Designing an antibody Fv against a staphylococcal mobilization protein

The target is a mobilization protein from Staphylococcus gallinarum, possibly just one domain of it. The starting antibody sits on a largely helical site, with nonpolar residues (F50, I80), a polar and basic stretch (R59, N60, K61, Q63) and an acidic end (E91, E94). Every structure and outcome here is computed, not measured, with binding predicted from a model's score for the interface.

Target sequence: MNELKNENSKLREENKDMSETLARANEFIKDLKKHLDNALDVIKVIREIFEKLEQVLGRNKYQHLMNDVSRDNGRMIKAIQILDKQIHPEEYQEEKNTQKRDRGRGR

Starting Fv: VH: EVQLQQSGTVLARPGASVKMSCKASGYTSDNINIHWVKQRPGQGLEWIGTIQPPLRLKSYNQKFKGKAKLTAVTSASTAYMEVSSLTNEDSAVYYCTRFVLLDDEIYIYWGQGTSVTVSS VL: DVLMTQTPLSLPVSLGDQASISCRSSQSLLDSDGDNELEWYLQKPGQSPKLLIYKGSNRASGVPDRFSGSGSGTDFTLKISRVEAEDLGVYYCFQPFKGNTFGGGTKLEIK

Computed backbone of the complex, before any changes:
């Protein structure tokens, strides 16, 4: 009788600890999603700024700027490309369709 | 050496859409601007818009916003243009061009053109 | 919007003549670095356009020195010192500085 009550109490404590761990994990995931959404919003604004810069500077000066930025900030450009797939998922679907078509042609 | 290969001739009906391609070969810089140009039969050249493939930064001639849609697949070095709600006014040759700026020198490469004919 | 006006619309010449084509823009194409952002293209019959001149006066790679560009701001001229049969076609000016605008074209043809 007392051994079963002690084991039951221990299992209840373990279930409570696991439930609290899951709750903390869920809150952490929600926080990460919020930070990701904020980062995607910032990238969207940066893209809009770059698209407006061509109109302000003209094609030639804009390209000179983009060449300098790309040369000096290769890792930043790569990071922006990775996040761009989140903003424009339709472009990812187009890549998938092209890869499927290319494999079919190779046979 | 840089070449731009465009997709073949299209015969389309009014109200349809056409999606044409422009594949670059011989060079793979992420800073390449692809421009699209329209030429109606017996008429001059008209700039449509641009796309820069790595980030797909876009700019459109206001006349073609909503009519033309520019996309790209960087891994295939291919740019696309979709022209929607086709009318007789959309019958034209469509060119893609590639703009390269190196040490203040300008290089412009042109595809062979895609002929689109819209008829009922 | 920058309007680009080319004259003449048609230019008949004899082989060996000098040809002169005018392009006027509705706004200055002189940028803050002192470059005139004006290009000239030739489209031969049945072919894609080809760049001849960039930044008002610089010949593109592979373009013969009988082609020269001049002018500044709003007034630009393309000259061909000795017209050859391969020079026949339609010439366009183009500005990529404030928007992107072609001129209406000038057809160079034999008299």
């Amino acid at each position: 009788m007392n051994e079963l009550k002690n084991e039951n109490s221990k299992l209840r404590e373990e279930n409570k600890d696991m439930s609290e761990t899951l709750a903390r994990a869920n809150e952490f995931i929600k926080d990460l999603k919020k930070h990701l959404d904020n980062a995607l919003d910032v990238i969207k604004v940066i893209r809009e700024i770059f698209e407006k810069l061509e109109q302000v500077l003209g094609r030639n000066k804009y390209q000179h700027l983009m060449n300098d930025v790309s040369r000096d900030n290769g890792r930043m450009i790569k990071a922006i490309q990775i996040l761009d797939k989140q903003i424009h998922p339709e472009e990812y679907q187009e890549e998938k369709n092209t890869q499927k078509r290319d494999r079919g042609r190779g046979r | 050496e840089v070449q731009l290969q465009q997709s073949g001739t299209v015969l389309a009906r009014p109200g349809a859409s056409v999606k044409m391609s422009c594949k670059a070969s011989g060079y793979t810089s992420d800073n390449i601007n692809i421009h699209w140009v329209k030429q109606r039969p017996g008429q001059g050249l008209e700039w449509i818009g641009t796309i820069q493939p790595p980030l797909r930064l876009k700019s459109y001639n206001q006349k073609f916003k909503g009519k033309a849609k520019l996309t790209a697949v960087t891994s295939a070095s291919t740019a696309y243009m979709e022209v929607s709600s086709l009318t007789n006014e959309d019958s034209a040759v469509y060119y893609c061009t590639r703009f390269v700026l190196l040490d203040d020198e300008i290089y412009i490469y042109w595809g062979q053109g895609t002929s689109v004919t819209v008829s009922s | 919007d920058v309007l680009m006006t080319q004259t003449p619309l048609s230019l008949p010449v004899s082989l060996g003549d000098q040809a002169s084509i005018s392009c006027r823009s509705s706004q200055s194409l002189l940028d803050s670095d002192g470059d005139n952002e004006l290009e000239w293209y030739l489209q031969k019959p049945g072919q894609s356009p080809k760049l001849l001149i960039y930044k008002g006066s610089n010949r593109a790679s592979g373009v013969p020195d009988r082609f020269s560009g001049s002018g500044s701001g709003t007034d630009f001229t393309l000259k061909i010192s000795r017209v050859e049969a391969e020079d026949l076609g339609v010439y366009y000016c183009f500005q990529p500085f404030k928007g992107n605008t072609f001129g209406g074209g000038t057809k160079l043809e034999i008299k």

Numbering is sequential along each chain. Binder residues are marked VH or VL, and unmarked residues belong to the target. Each step is made from, and compared with, the best design so far, called the parent.

Step 1. What follows from VH R to F at position 56 and VL F to H at position 97? Prediction: The variant is superior by the score and becomes the parent. In CDR-H2, VH F56 keeps the backbone hydrogen bond to R47 and the packing against E91, and adds Y92. An aromatic neighbor plausibly suits that tyrosine. VL 97 only grazes L57 and G58 with either side chain, but neither substitution is tested alone.

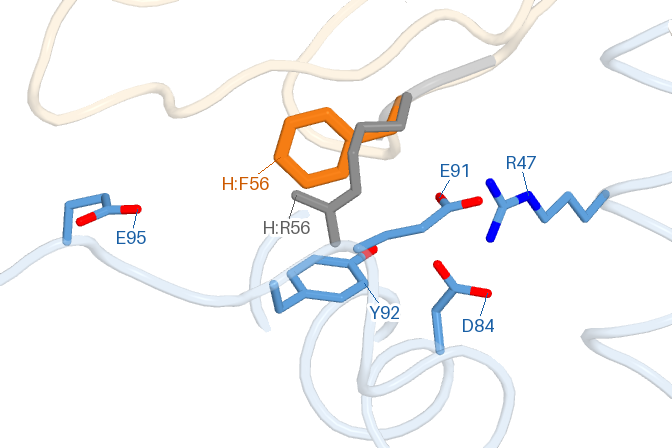
VH R to F at position 56 near R47, E91 and Y92, with the old side chain gray, the new one orange and target residues blue. The close-ups each come from a single predicted structure, whose polar contacts are dashed; some don't hold up in repeat predictions, and the text doesn't count them.

Step 2. How does the design fare with VH P to Q at position 54, VH F to L at position 99 and VL S to N at position 32? Prediction: It is inferior by the score, so the parent stays. VH Q54 reaches I77, and VH L99 trades packing on N60 for a backbone hydrogen bond to Q63. However, VL 32 loses its hydrogen bond to K61, the pose shifts, and VH L55 leaves I80 and Q81. These losses may outweigh the gains.

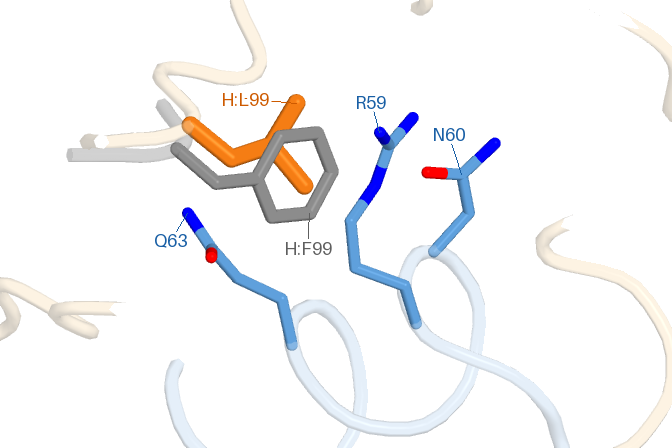
VH F to L at position 99, beside R59, N60 and Q63.

Step 3. What about VH F to R at position 99, VL D to R at position 31 and VL N to H at position 100? Prediction: By the score this is far inferior, and it is dropped. The model cannot place the variant reliably. In the parent, VH F99 lies against R59, VL D31 lies against K61, and VL N100 hydrogen-bonds to E54. Arginines facing that basic stretch probably meet repulsion.

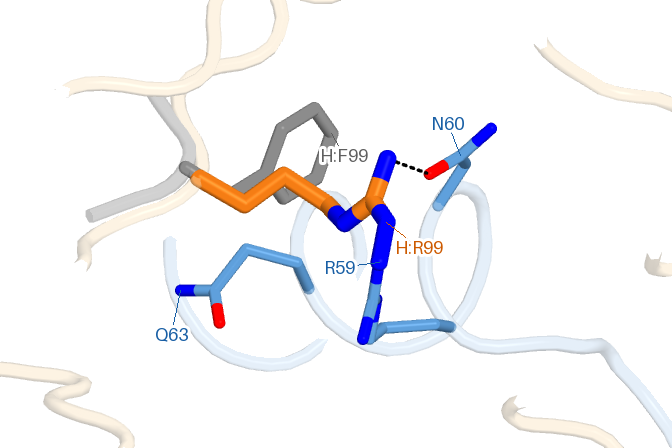
VH F to R at position 99, with R59, N60 and Q63.

Step 4. What comes of VH S to Q at position 59, VH F to W at position 99 and VL H to N at position 97? Prediction: The parent remains superior by the score. VH Q59 bonds to the backbone of E51, giving up the serine's hydrogen bonds to E54 and Q55. VH W99 keeps R59 but loses N60 and Q63, suggesting that the larger ring fits poorly. VL N97 stays peripheral.

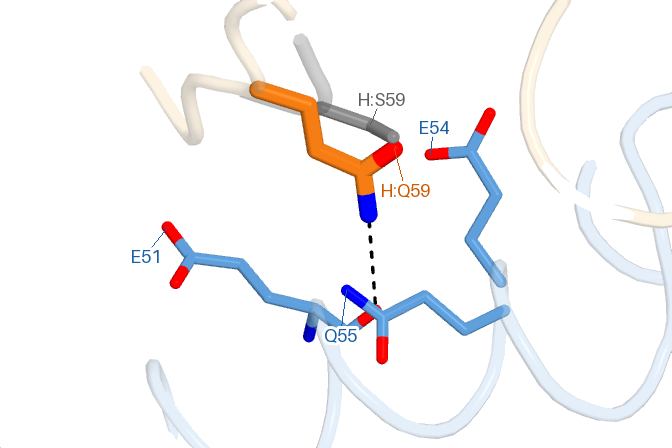
VH S to Q at position 59, near E51, E54 and Q55.

Step 5. Where do VH L to I at position 101, VL P to G at position 96 and VL H to F at position 97 lead? Prediction: To a design inferior by the score, which is set aside. In CDR-H3, VH I101 keeps H64 and gains N60 but loses Q63 and the backbone bond to N67. VL G96 retains its backbone bond to R59, yet has no ring to pack there and may loosen CDR-L3. VL F97 makes little contact.

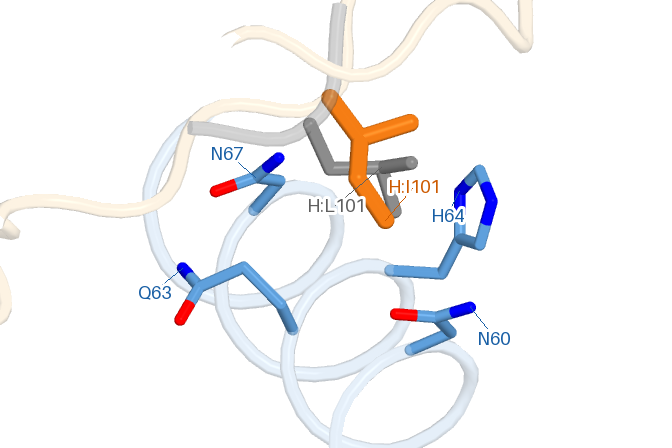
VH L to I at position 101, among N60, Q63, H64 and N67.

Step 6. What happens with VH L to Y at position 57 and VH L to I at position 101? Prediction: The pair is inferior by the score and is not kept. VH Y57 adds E54 and Y62 to the leucine's contacts with F50 and E51. VH I101 again gains N60 and loses the bond to N67, while VH Q52 leaves M66. Broader contact at the tyrosine does not make a better interface here.

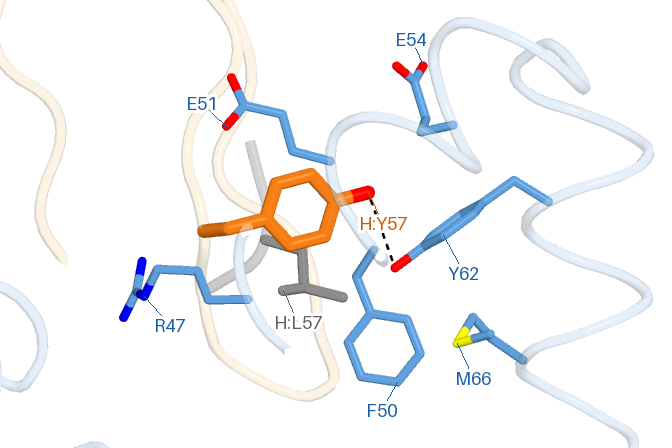
VH L to Y at position 57, with F50, E51, E54 and Y62.

Step 7. What is the effect of VH L to Y at position 55, VH L to W at position 101 and VL G to F at position 99? Prediction: The score is about level, and the parent is retained. VH Y55 lacks the leucine's hold on I80 and Q81. VH W101 abandons Q63, H64 and N67 to pack against and hydrogen-bond with N60, while VL F99 settles against Q55. Gains and losses may cancel.

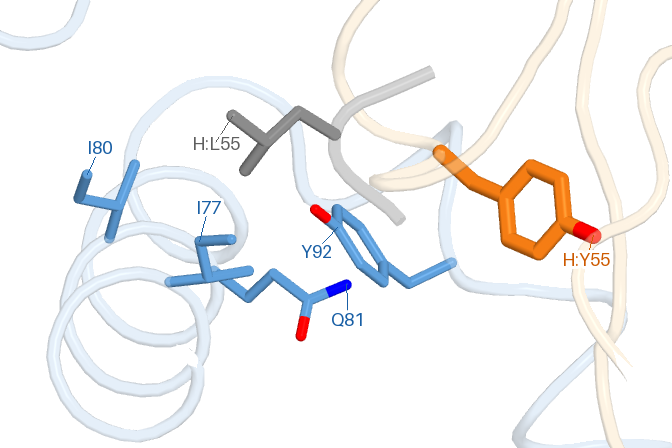
VH L to Y at position 55, near I77, I80 and Q81.

Step 8. How do VH N to Y at position 33, VH L to Q at position 101 and VL H to F at position 97 compare? Prediction: Together they are inferior by the score and are discarded. VH Y33 replaces a hydrogen bond to Q63 with packing on R59 and Q63, and VL F97 meets L57. Polar VH Q101 only brushes the target, so this position may need a more hydrophobic side chain.

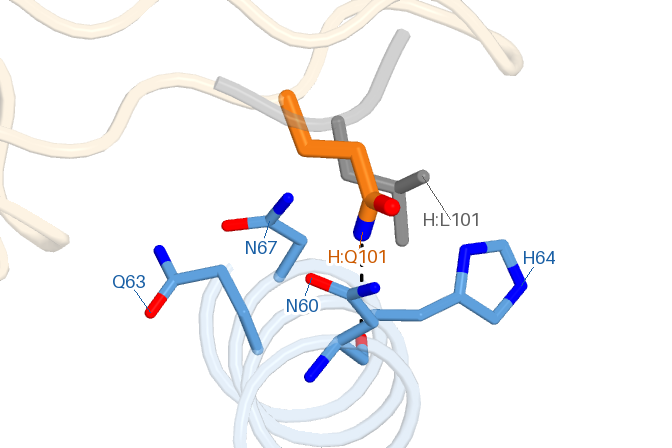
VH L to Q at position 101, beside Q63, H64 and N67.

Step 9. What results from VH P to I at position 53, VH L to Y at position 57 and VH L to I at position 101? Prediction: This combination is superior by the score and is the new parent. VH Y57 now lies against R47, F50 and M66, a largely nonpolar surface suited to a ring, and VH I101 against N60 and H64. In CDR-H1, VH D30 gains packing on S70 and VH N31 a hydrogen bond to N67. Only VH I53 separates this design from step 6, so it makes the difference in this setting. Since neither residue at that position steadily touches the target, removing the proline probably lets CDR-H2 settle differently.

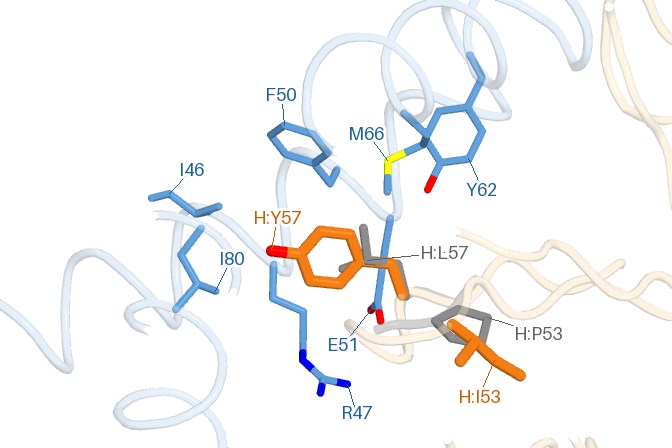
VH L to Y at position 57 and P to I at position 53, with R47, F50 and M66.

Step 10. What about VH N to D at position 31, VL E to R at position 37 and VL E to I at position 39? Prediction: The result is far inferior by the score and is rejected. No dependable pose emerges. The parent's VH N31 bonds to N67, its VL E37 sits near N60, and its VL E39 forms a salt bridge with R59. Removing that bridge while adding positive charge nearby is a likely cause.

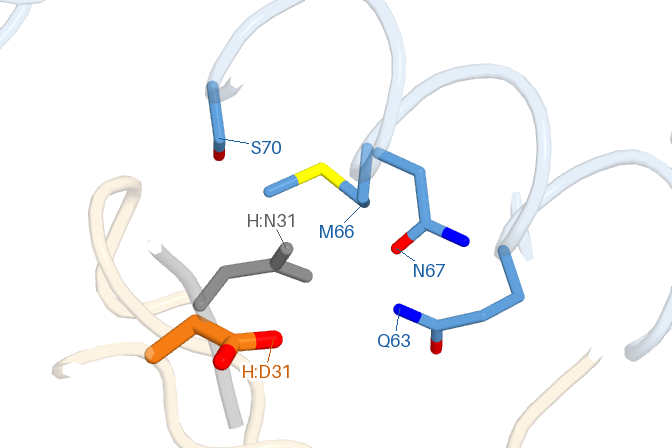
VH N to D at position 31 near N67 and S70, with the variant laid onto the earlier design's pose.

Step 11. What do VH Y to H at position 57, VL D to V at position 31 and VL K to D at position 98 bring? Prediction: A variant inferior by the score, leaving the parent in place. VH H57 keeps F50, meets Y62 and hydrogen-bonds to E54, but loses R47 and M66. VL V31 withdraws from K61, whose charge it cannot complement. VL 98 hardly reaches Q55 either way, so the other substitutions are likelier causes.

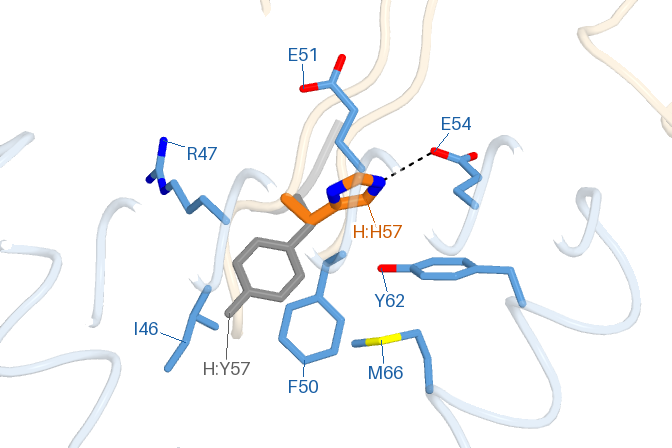
VH Y to H at position 57, among R47, F50, E54, Y62 and M66.

Step 12. How does the parent respond to VH K to R at position 58, VL F to L at position 94 and VL P to F at position 96? Prediction: The variant proves inferior by the score and goes no further. VH R58 keeps the lysine's interactions, including a salt bridge with E91, and adds packing there. VL F96 holds R59 and adds N60, while VL 94 still only skims R59. VL N100 loses its hydrogen bond to E54, but otherwise the contacts offer little explanation.

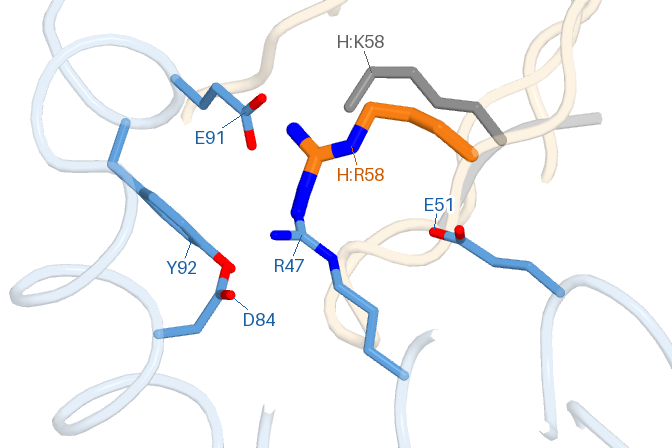
VH K to R at position 58, near R47, E51 and E91.

Step 13. Within VH, what follows from F to W at position 99, I to F at position 101 and I to A at position 106? Prediction: By the score, the design is far inferior and is dropped. VH W99 again packs only against R59, VH F101 makes just glancing contact, and VH A106 loses its light touch on R59 and N60. The pose shifts, and CDR-H1 loses contacts with N67 and S70. The larger rings may crowd CDR-H3 out of position.

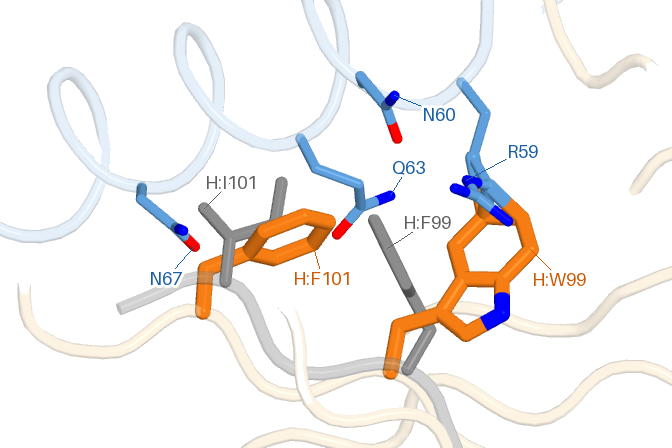
VH I to F at position 101 and F to W at position 99 near R59, N60 and Q63, with the old binder laid onto the new pose.

Step 14. What comes of VH D to Y at position 30, VH P to Q at position 54 and VH F to L at position 99? Prediction: The trio is superior by the score and takes over as parent. VH Y30 exchanges the aspartate's contact with S70 for packing on N73, G74 and K78, plus a hydrogen bond to N73. VH Q54 adds I77, and VH L99 trades N60 for a backbone bond to Q63. The tyrosine's reach may matter, as the other substitutions appeared in the inferior step 2, but that step had a different parent and a VL substitution too.

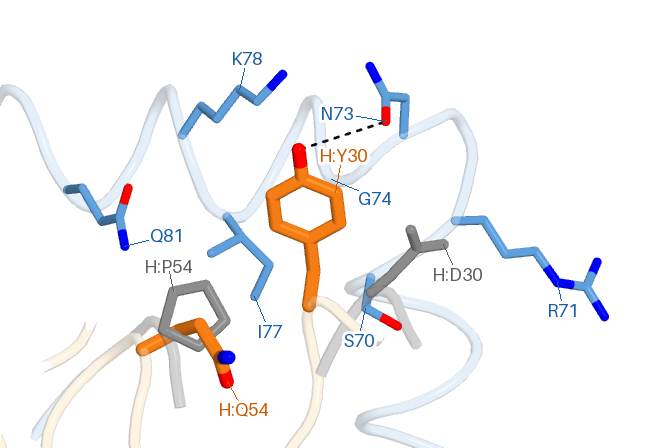
VH D to Y at position 30 and P to Q at position 54, with N73, G74, I77 and K78.

Step 15. What happens with VH Y to S at position 30, VH F to I at position 56 and VL D to E at position 33? Prediction: The parent is far superior by the score and stays. VH S30 loses N73, G74 and K78, and VH I56 keeps Y92 but loses E91. VL E33, despite its unchanged charge, loses the salt bridge with K61. The pose shifts, probably because separate anchors weaken together.

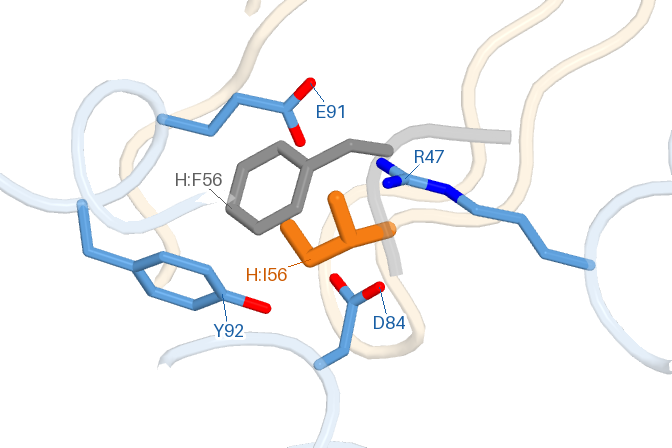
VH F to I at position 56, beside E91 and Y92.

Step 16. What is the effect of VH T to H at position 50 and VH Q to I at position 54? Prediction: This pair is far inferior by the score and is set aside. VH H50 gains packing and a hydrogen bond with E54. VH I54 keeps the backbone bond to Q81 but loses I77, while VH Q52 leaves M66 and VH L55 loses its bond to R47. Either the bulkier histidine or the branched isoleucine may distort CDR-H2.

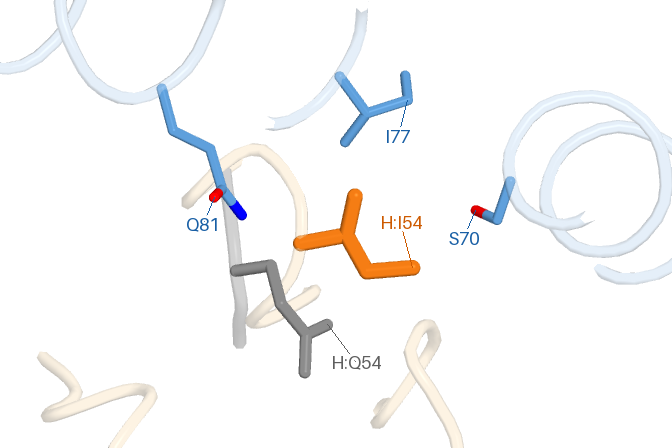
VH Q to I at position 54, near I77 and Q81.

Step 17. Where do VH F to R at position 56, VH Y to L at position 57 and VL P to S at position 96 lead? Prediction: The design is inferior by the score, and the parent holds. VH R56 adds salt bridges with E91 and E95 and a hydrogen bond to Y92, though exposed ion pairs often contribute little. VH L57 covers the same residues as the tyrosine. VL S96 reaches G58 and N60 but loses the backbone bond and packing with R59, a plausible cost.

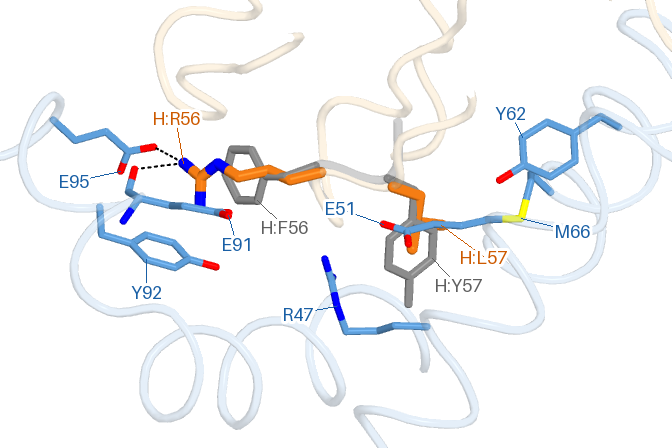
VH Y to L at position 57 and F to R at position 56, with R47, E51, E91 and E95.

Step 18. What about VH N to Y at position 31, VL D to R at position 31 and VL E to G at position 39? Prediction: The variant is far inferior by the score and is not kept. Its placement is too uncertain to assign contacts. The substitutions remove the VH asparagine that contacts M66 and N67, and the VL acids that pair with K61 and R59. As in steps 3 and 10, added positive charge near the basic stretch probably hurts.

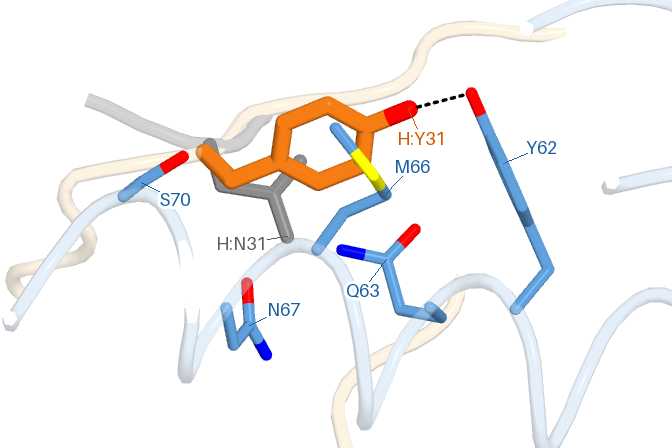
VH N to Y at position 31, near M66 and N67.

The best design is that of step 14, which also carries the substitutions from steps 1 and 9. It is far superior to the start by the score, with a confidently predicted interface.

Final Fv: VH: EVQLQQSGTVLARPGASVKMSCKASGYTSYNINIHWVKQRPGQGLEWIGTIQIQLFYKSYNQKFKGKAKLTAVTSASTAYMEVSSLTNEDSAVYYCTRLVILDDEIYIYWGQGTSVTVSS VL: DVLMTQTPLSLPVSLGDQASISCRSSQSLLDSDGDNELEWYLQKPGQSPKLLIYKGSNRASGVPDRFSGSGSGTDFTLKISRVEAEDLGVYYCFQPHKGNTFGGGTKLEIK

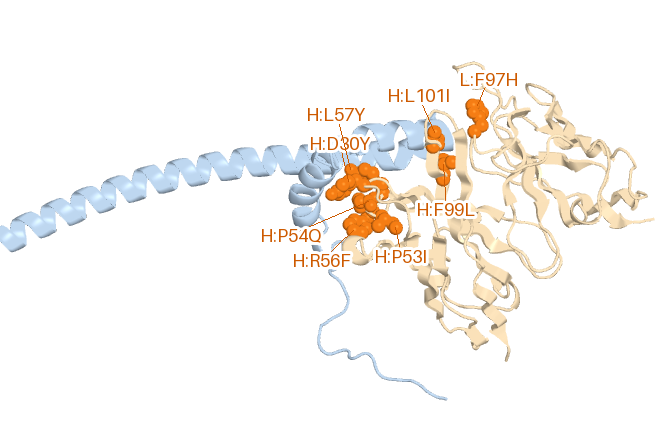
The whole final complex, with the target pale blue, the binder pale orange and side chains that differ from the start as orange spheres.

What does this target want from a binder? The predictions favor acids at VL 31, 33 and 39 to meet K61 and R59, with VL P96 holding R59 through both backbone and ring. They favor aromatics at VH 30 (against N73, G74 and K78), VH 56 (E91 and Y92) and VH 57 (R47, F50 and E51). Moderately sized hydrophobic residues suit VH 55, beside I77 and I80, and VH 99 and 101, along R59 to H64. Small polar residues at VH 31, 33 and 59 supply hydrogen bonds, VH Q54 reaches I77, and VH K58 pairs with E91. Isoleucine at VH 53 appears to help indirectly.

The predictions disfavor positive charge facing R59 and K61, loss of the VL acids, tryptophan at VH 99 and replacement of VL P96. Because substitutions were tested in groups, most of these preferences are inferences.